A binder to this site on the pyridoxamine 5'-phosphate oxidase N-terminal domain-containing protein faces a mixed chemical problem: it must cover exposed aromatic and methionine side chains, satisfy the polar backbone of a loop, and accommodate a charged helix alongside. Every structure and outcome described here is computed, and none is measured.

Target sequence: MDKITDDVKKVLEKIQWGSVATASKDGVPNVSPKGSFRIVDEQTIRFADIFSEHTRKNLMENPRVAIDIVDAETASGYQLKGTATLADSGPEFEAAKEELAGMGFPSPKNLVTVTVTEVYSMKPEGG

Starting antibody Fv: VH: QVQLVQSGAEVKKPGASVKVSCKAFGYTFTDFAIHWVRQAPGQGLEWVGWILPKIGLTNYAQKFQGRVTMTRDTSISTAYMELSRLRSDDTAVYYCARPPGKKKLGLIWGQGTMVTVSS VL: DIQMTQSPSSVSASVGDRVTIACRASESIDNQLNWYQQRPGKAPQLLIYAASKLHSGVPSRFSGSGSGTDFTLTINSLQPEDFATYYCQQNDDDPITFGGGTKLEIK

Predicted structure:
Amino acid sequence: MDKITDDVKKVLEKIQWGSVATASKDGVPNVSPKGSFRIVDEQTIRFADIFSEHTRKNLMENPRVAIDIVDAETASGYQLKGTATLADSGPEFEAAKEELAGMGFPSPKNLVTVTVTEVYSMKPEGG
Amino acid sequence: QVQLVQSGAEVKKPGASVKVSCKAFGYTFTDFAIHWVRQAPGQGLEWVGWILPKIGLTNYAQKFQGRVTMTRDTSISTAYMELSRLRSDDTAVYYCARPPGKKKLGLIWGQGTMVTVSS
Amino acid sequence: DIQMTQSPSSVSASVGDRVTIACRASESIDNQLNWYQQRPGKAPQLLIYAASKLHSGVPSRFSGSGSGTDFTLTINSLQPEDFATYYCQQNDDDPITFGGGTKLEIK
């Protein structure tokens, strides 16, 4: 199982935002931007979802998730793949809610915890 | 310290567009969403939408979808709201606003921009 | 959309009075409620955030309480500068929404 390395942490800290892909049980895809990523440990990352009913709906029936974090300045980044669980209460959920409100966003419907199994480096070819 | 300074009053005819600016001072512009809220004369407050300056992500009230565009220029710490196909009932003061600080909620407001739409 | 119902729509009071203003949300918004003061011709000014927390520089005669759906702004010992319009606002869900306002007038 791949690990969230220090290089991944540095890119995420710099760009702060990523794209999160989910799919229904029938494979209908959804992708949306997410912020407030928090690396919990070398295999665990969390984010709060405030914009996409499709993200929440998909994860309730299909836990597979992919996260894309891209540094536009270097045209490189990482893809993290794993499985998600959802929470709508508890101290971590309340902390995420407060953080988002302080940035001017509405309350999240869920805090999403991802257990990462695969990490891919994305670098431009021939660049 | 933290301040939002808006562009001056505008008088427009129906069918025209208006673009209001909001320049941020005293903080890292990309750290907070910028909200736009309007107030017709003698009326209450009505949310138009927000923009996240870091990535340009927006969310508009359904009433304004298709007529409003929010943009920003991060190099000069400025947000913009453009409202097209103006009608007389778009006459209002337009405010930009942001949260007062990290871990603090609510909004602190720019001084407002009066937009008058008349024939 | 979360509707915010504010009452009364106006109140007439004297300097030194205690005034309460109510705000009700159409669904639970936890403590995601803010209060603003707006003087004529001026932008709204934040008084209270997160239902009960005073914004920096706001006098202690202002207080807020409540959670869930029912919220109250209280002004103890009303001062001349307090005659203004007051708005509640929720930030729990987009679109953010405001109460209809309460105009506080000098008796």

Numbering is sequential along each chain, without an antibody numbering scheme. Initially, heavy CDR-H2 lies against target Trp17, Phe51 and Phe105, while CDR-H1 and CDR-H3 meet target Ala101 through Gly104. The light chain reaches target Lys97, Pro106 and Ser107. Each candidate is built from, and compared with, the incumbent, meaning the best design so far.

## Candidate 1: heavy 101 and light 92

With heavy G101R/light D92R, predicted binding is far weaker. In the incumbent, heavy Gly101 grazes target Gly102, and light Asp92 hydrogen-bonds to target Ser107, partly backbone to backbone. The candidate has no reliable bound structure. Either bulky, positive arginine could disturb the fit, but their effects cannot be separated.

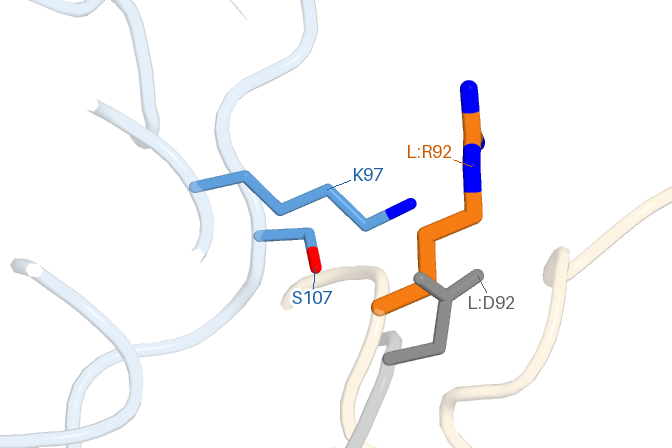
Light D92R near target Lys97 and Ser107, with the old side chain gray, the new one orange and target residues blue. The close-ups each come from a single predicted structure, whose polar contacts are dashed; a bond that most other predictions lack is treated as absent in the text.

## Candidate 2: heavy 105

Heavy L105P is predicted to be strongly deleterious. The leucine, in CDR-H3, rests against target Ala101, and with proline the antibody cannot be placed confidently. Proline restricts the backbone and removes an amide hydrogen, which may disfavor the binding conformation in this sequence context.

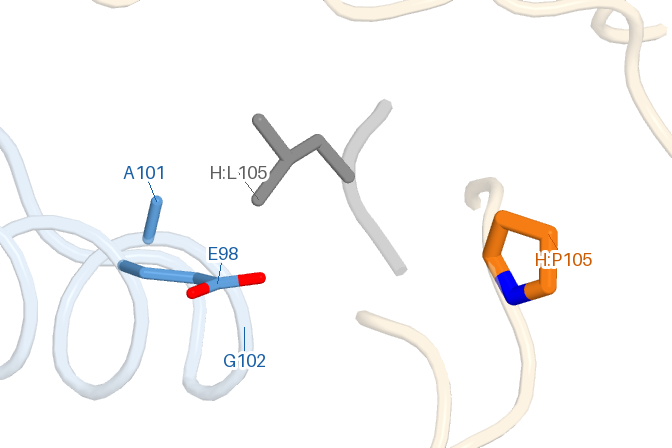
Heavy L105P laid onto the earlier design's pose, beside target Glu98, Ala101 and Gly102.

## Candidate 3: heavy 52 and light 92

Heavy L52K/light D92E sends computed binding sharply down. No dependable complex emerges, so only the old contacts offer clues. Heavy Leu52 sits against target Trp17 and Phe105, where burying a lysine's charge would probably be costly. The longer glutamate might also upset hydrogen bonding to target Ser107.

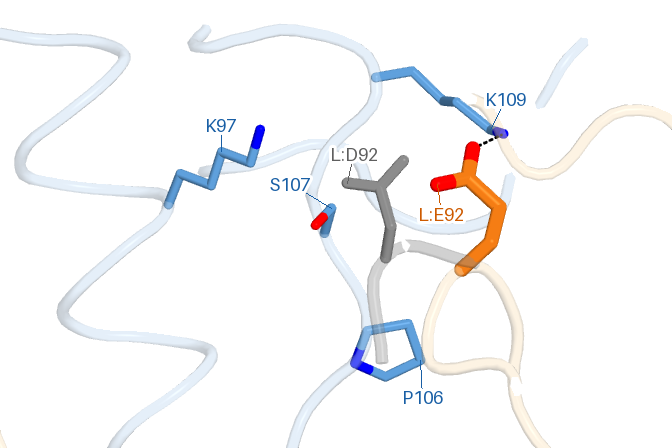
Light D92E with target Lys97, Pro106, Ser107 and Lys109.

## Candidate 4: heavy 101

Heavy G101T makes the antibody far less likely to bind, by the model. The glycine's marginal contact with target Gly102 hardly explains this, and the new binding geometry is uncertain. CDR-H3 may need backbone angles or a tight clearance that glycine allows and threonine does not.

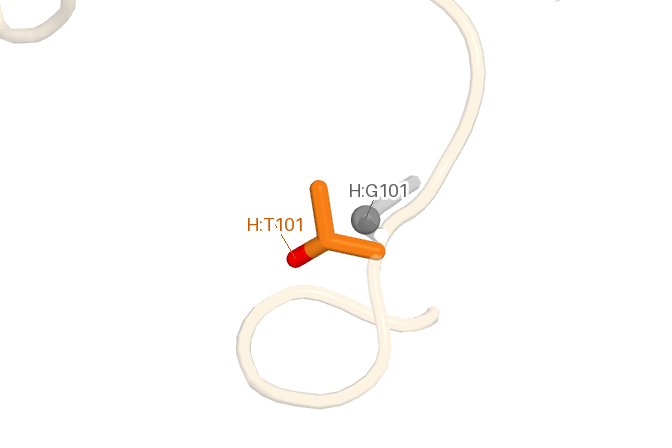
Heavy G101T laid onto the earlier design's pose, with no target residue close enough to draw.

## Candidate 5: heavy 32

With heavy F32S, predicted binding is stronger. Phenylalanine in CDR-H1 contacts target Gly102 and Met103, whereas serine keeps only the methionine contact. The ring may therefore be more bulk than this spot comfortably holds. This candidate becomes the incumbent.

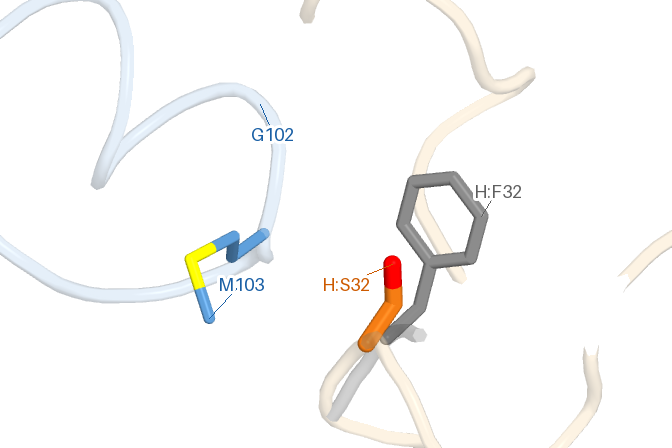
Heavy F32S beside target Gly102 and Met103.

## Candidate 6: heavy 52

Heavy L52F is predicted to be beneficial. Phenylalanine retains leucine's contacts with target Trp17 and Phe105 and also reaches target Met103, plausibly filling this nonpolar patch more completely with its broad ring. Nearby, heavy Lys54 gains a hydrogen bond to target Gln16. The substitution is carried forward alongside heavy F32S.

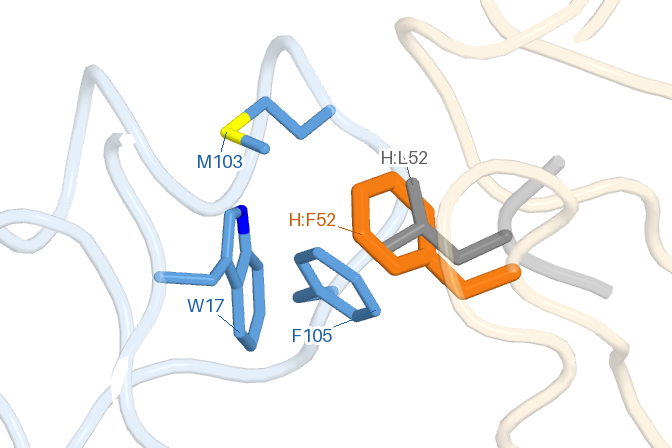
Heavy L52F among target Trp17, Met103 and Phe105.

## Candidate 7: heavy 31 and 105

On adding heavy D31E/L105P, computed binding goes up. Glutamate, like the aspartate before it, only brushes target Met103, and proline takes over leucine's packing against target Ala101. Heavy Lys54 loses its hydrogen bond to target Gln16.

These contacts do not explain the gain, and neither substitution can be credited alone. The same proline is strongly deleterious in the prediction for candidate 2, so its effect appears to depend on the residues at heavy 31, 32 or 52. Both substitutions enter the incumbent.

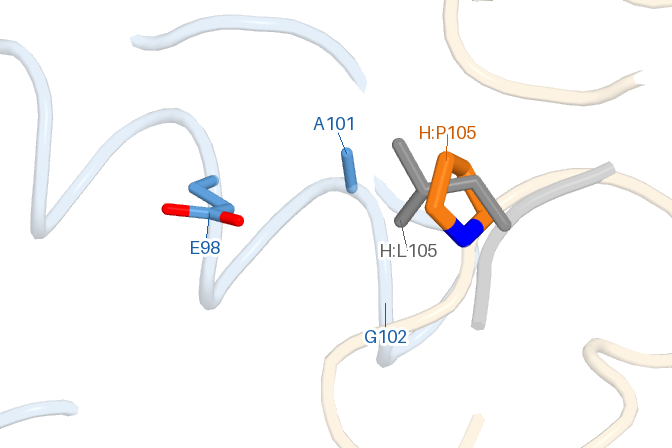
Heavy L105P beside target Glu98, Ala101 and Gly102.

## Candidate 8: heavy 52 and light 94

Heavy F52L/light D94Y leaves predicted binding much weaker, with no trustworthy bound arrangement. Restoring leucine removes the ring that spans target Trp17, Met103 and Phe105, while tyrosine adds bulk where light Asp94 meets target Pro106. The loss agrees with candidate 6, although the tyrosine may contribute too.

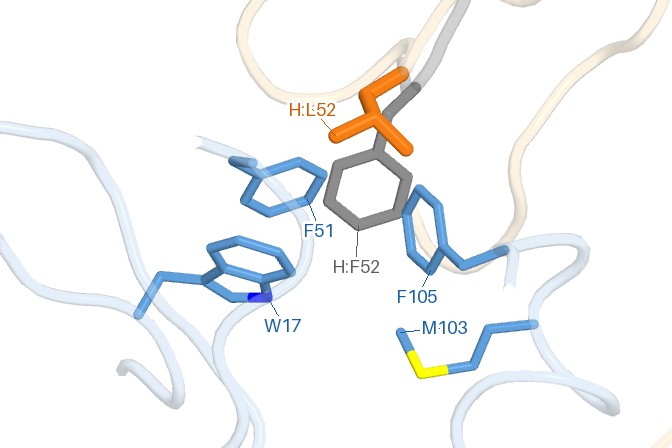
Heavy F52L laid onto the earlier design's pose, with target Trp17, Phe51, Met103 and Phe105.

## Candidate 9: heavy 104 and light 91

Carrying heavy K104T/light N91L, the antibody is much less likely to bind, by the model. Heavy Lys104 only skims target Gly102, and light Asn91 lightly touches target Ala101 and Phe105 through Ser107. The candidate's placement is unresolved. Such faint contacts explain little, though either substitution might alter the shape of its loop.

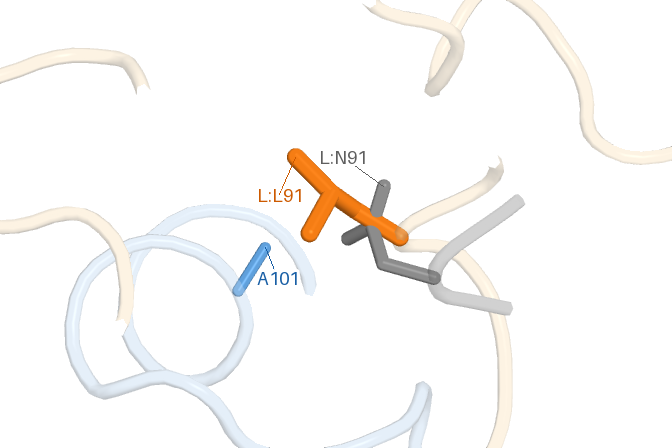
Light N91L laid onto the earlier design's pose, near target Ala101.

## Candidate 10: heavy 32

Heavy S32I is predicted to be neutral. Isoleucine lies against target Met103 as serine does. Elsewhere, heavy Lys103 gains contact with target Glu98, while heavy Ala33 loses contact with target Phe105. Position 32 seems to accept polar or nonpolar side chains smaller than phenylalanine. The incumbent keeps serine.

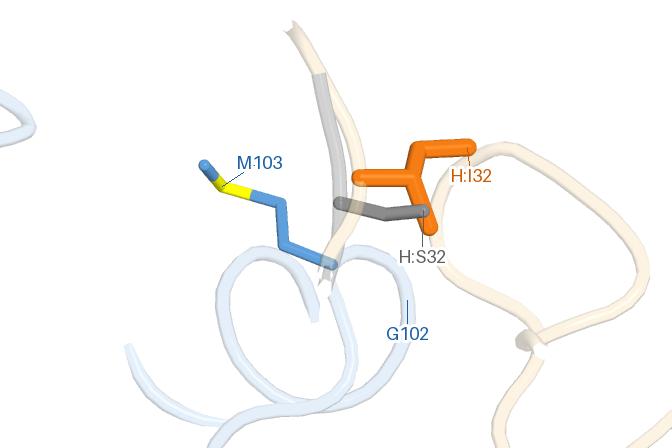
Heavy S32I beside target Gly102 and Met103.

## Candidate 11: light 91

After light N91H, computed binding is about the same. Histidine keeps asparagine's glancing contacts with target Ala101 and Phe105 through Ser107. Both residues can donate and accept hydrogen bonds, which may make the exchange easy for CDR-L3. The substitution is not retained.

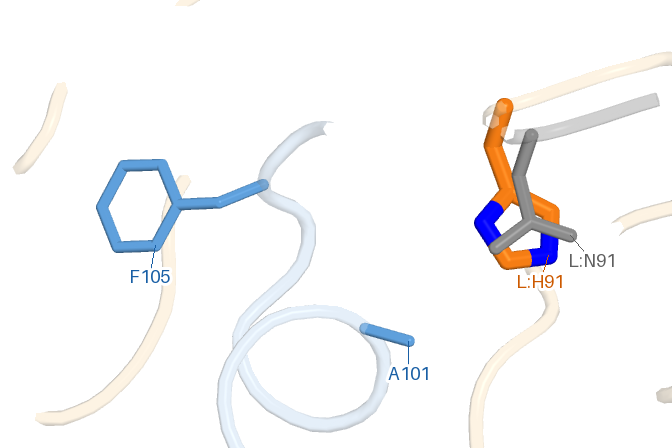
Light N91H near target Ala101 and Phe105.

## Candidate 12: heavy 55 and light 30

Heavy I55W/light D30T is predicted to be deleterious. Isoleucine packs against target Trp17, but the larger tryptophan finds no consistent contact. At light 30, threonine removes a negative charge near target Glu94, yet trades a salt bridge with target Lys97 for a hydrogen bond. A new salt bridge between light Asp93 and target Lys109 apparently does not compensate, and either substitution could be responsible.

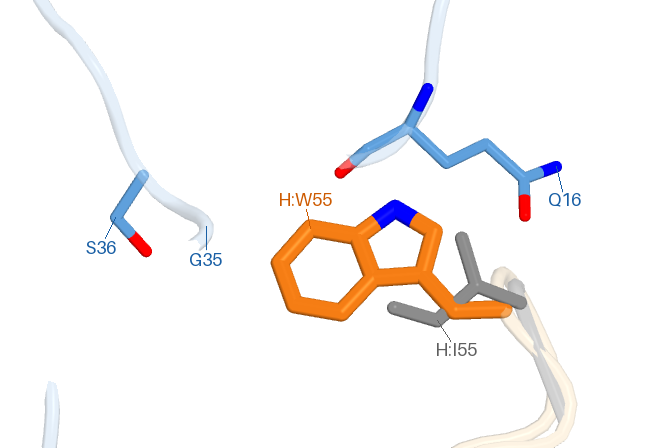
Heavy I55W, with the old binder laid onto the new pose, near target Gln16, Gly35 and Ser36.

## Candidate 13: heavy 104

Heavy K104L leaves predicted binding essentially unchanged. Both side chains scarcely reach target Gly102, suggesting that the positive charge contributes little. Charge loss alone is thus an unlikely explanation for candidate 9. Lysine stays in the incumbent.

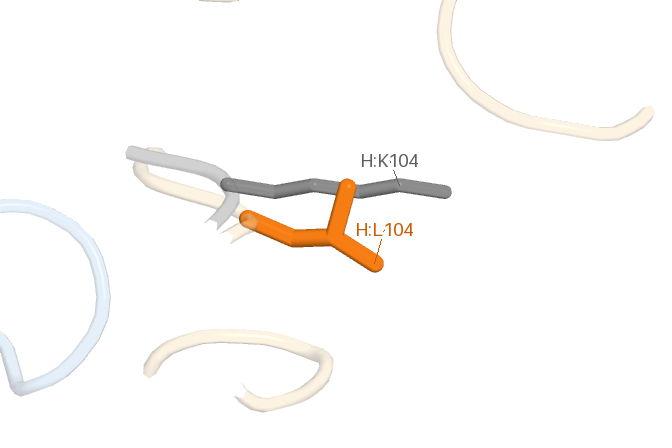
Heavy K104L, with no target residue near enough to draw.

## Candidate 14: heavy 32 and 101

With heavy S32F/G101S, computed binding falls steeply, and no convincing complex is obtained. The pair restores the less favored ring where serine meets target Met103, and replaces the glycine beside target Gly102. Candidates 5 and 4, respectively, give reason to suspect each change.

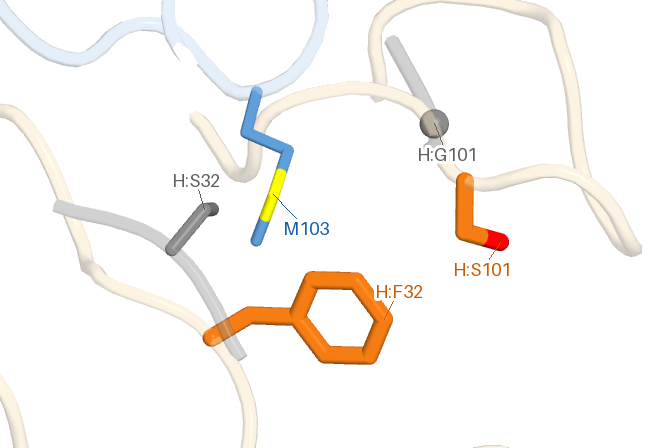
Heavy S32F/G101S with target Met103.

## Candidate 15: heavy 35

Heavy H35N makes predicted binding weaker. Histidine hydrogen-bonds to the backbone of target Gly104, whereas asparagine makes only slight contact, probably because it is too short. Heavy Ala33 also loses its packing against target Phe105, and light Gln32 its hydrogen bond to target Ser107, suggesting that the histidine helps position both chains.

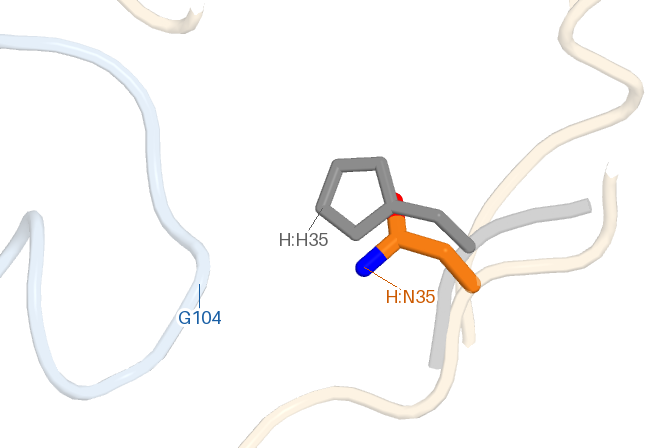
Heavy H35N beside target Gly104.

## What the predictions favor

The best design is candidate 7, which carries heavy D31E/F32S/L52F/L105P and an unchanged light chain. Its predicted binding is far stronger than that of the starting antibody, and its interface is modelled with moderate confidence.

Final sequence: VH: QVQLVQSGAEVKKPGASVKVSCKAFGYTFTESAIHWVRQAPGQGLEWVGWIFPKIGLTNYAQKFQGRVTMTRDTSISTAYMELSRLRSDDTAVYYCARPPGKKKPGLIWGQGTMVTVSS VL: DIQMTQSPSSVSASVGDRVTIACRASESIDNQLNWYQQRPGKAPQLLIYAASKLHSGVPSRFSGSGSGTDFTLTINSLQPEDFATYYCQQNDDDPITFGGGTKLEIK

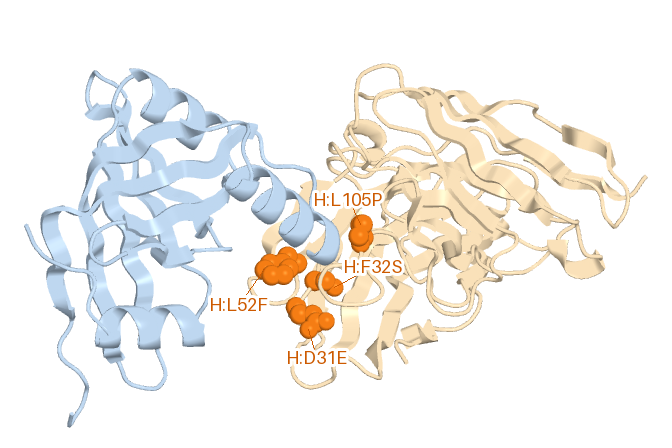
The final complex, with the target pale blue, the binder pale orange and side chains that differ from the start as orange spheres.

The predictions favor a nonpolar cover over target Trp17, Phe51, Met103 and Phe105, supplied by heavy Trp50, Phe52, Ile55 and Leu57, with phenylalanine preferred to leucine at 52. Along the adjoining target backbone, they favor close approach and well-placed hydrogen bonds: serine or isoleucine at heavy 32, heavy Ala33 pairing with target Met103, and heavy His35 reaching target Gly104. Heavy Pro99 and Pro105 add packing, although proline at 105 is accepted only in the altered background. On the polar flank, the best model keeps light Asp30 against target Lys97, light Gln32 and Asp92 bonded to target Ser107, and light Asp94 on target Pro106.

The predictions argue against replacing heavy Gly101, shortening heavy His35 or placing phenylalanine at heavy 32. With less certainty, because the evidence comes from paired substitutions, they also disfavor a charge at heavy 52, tryptophan at heavy 55 and longer side chains at light 92.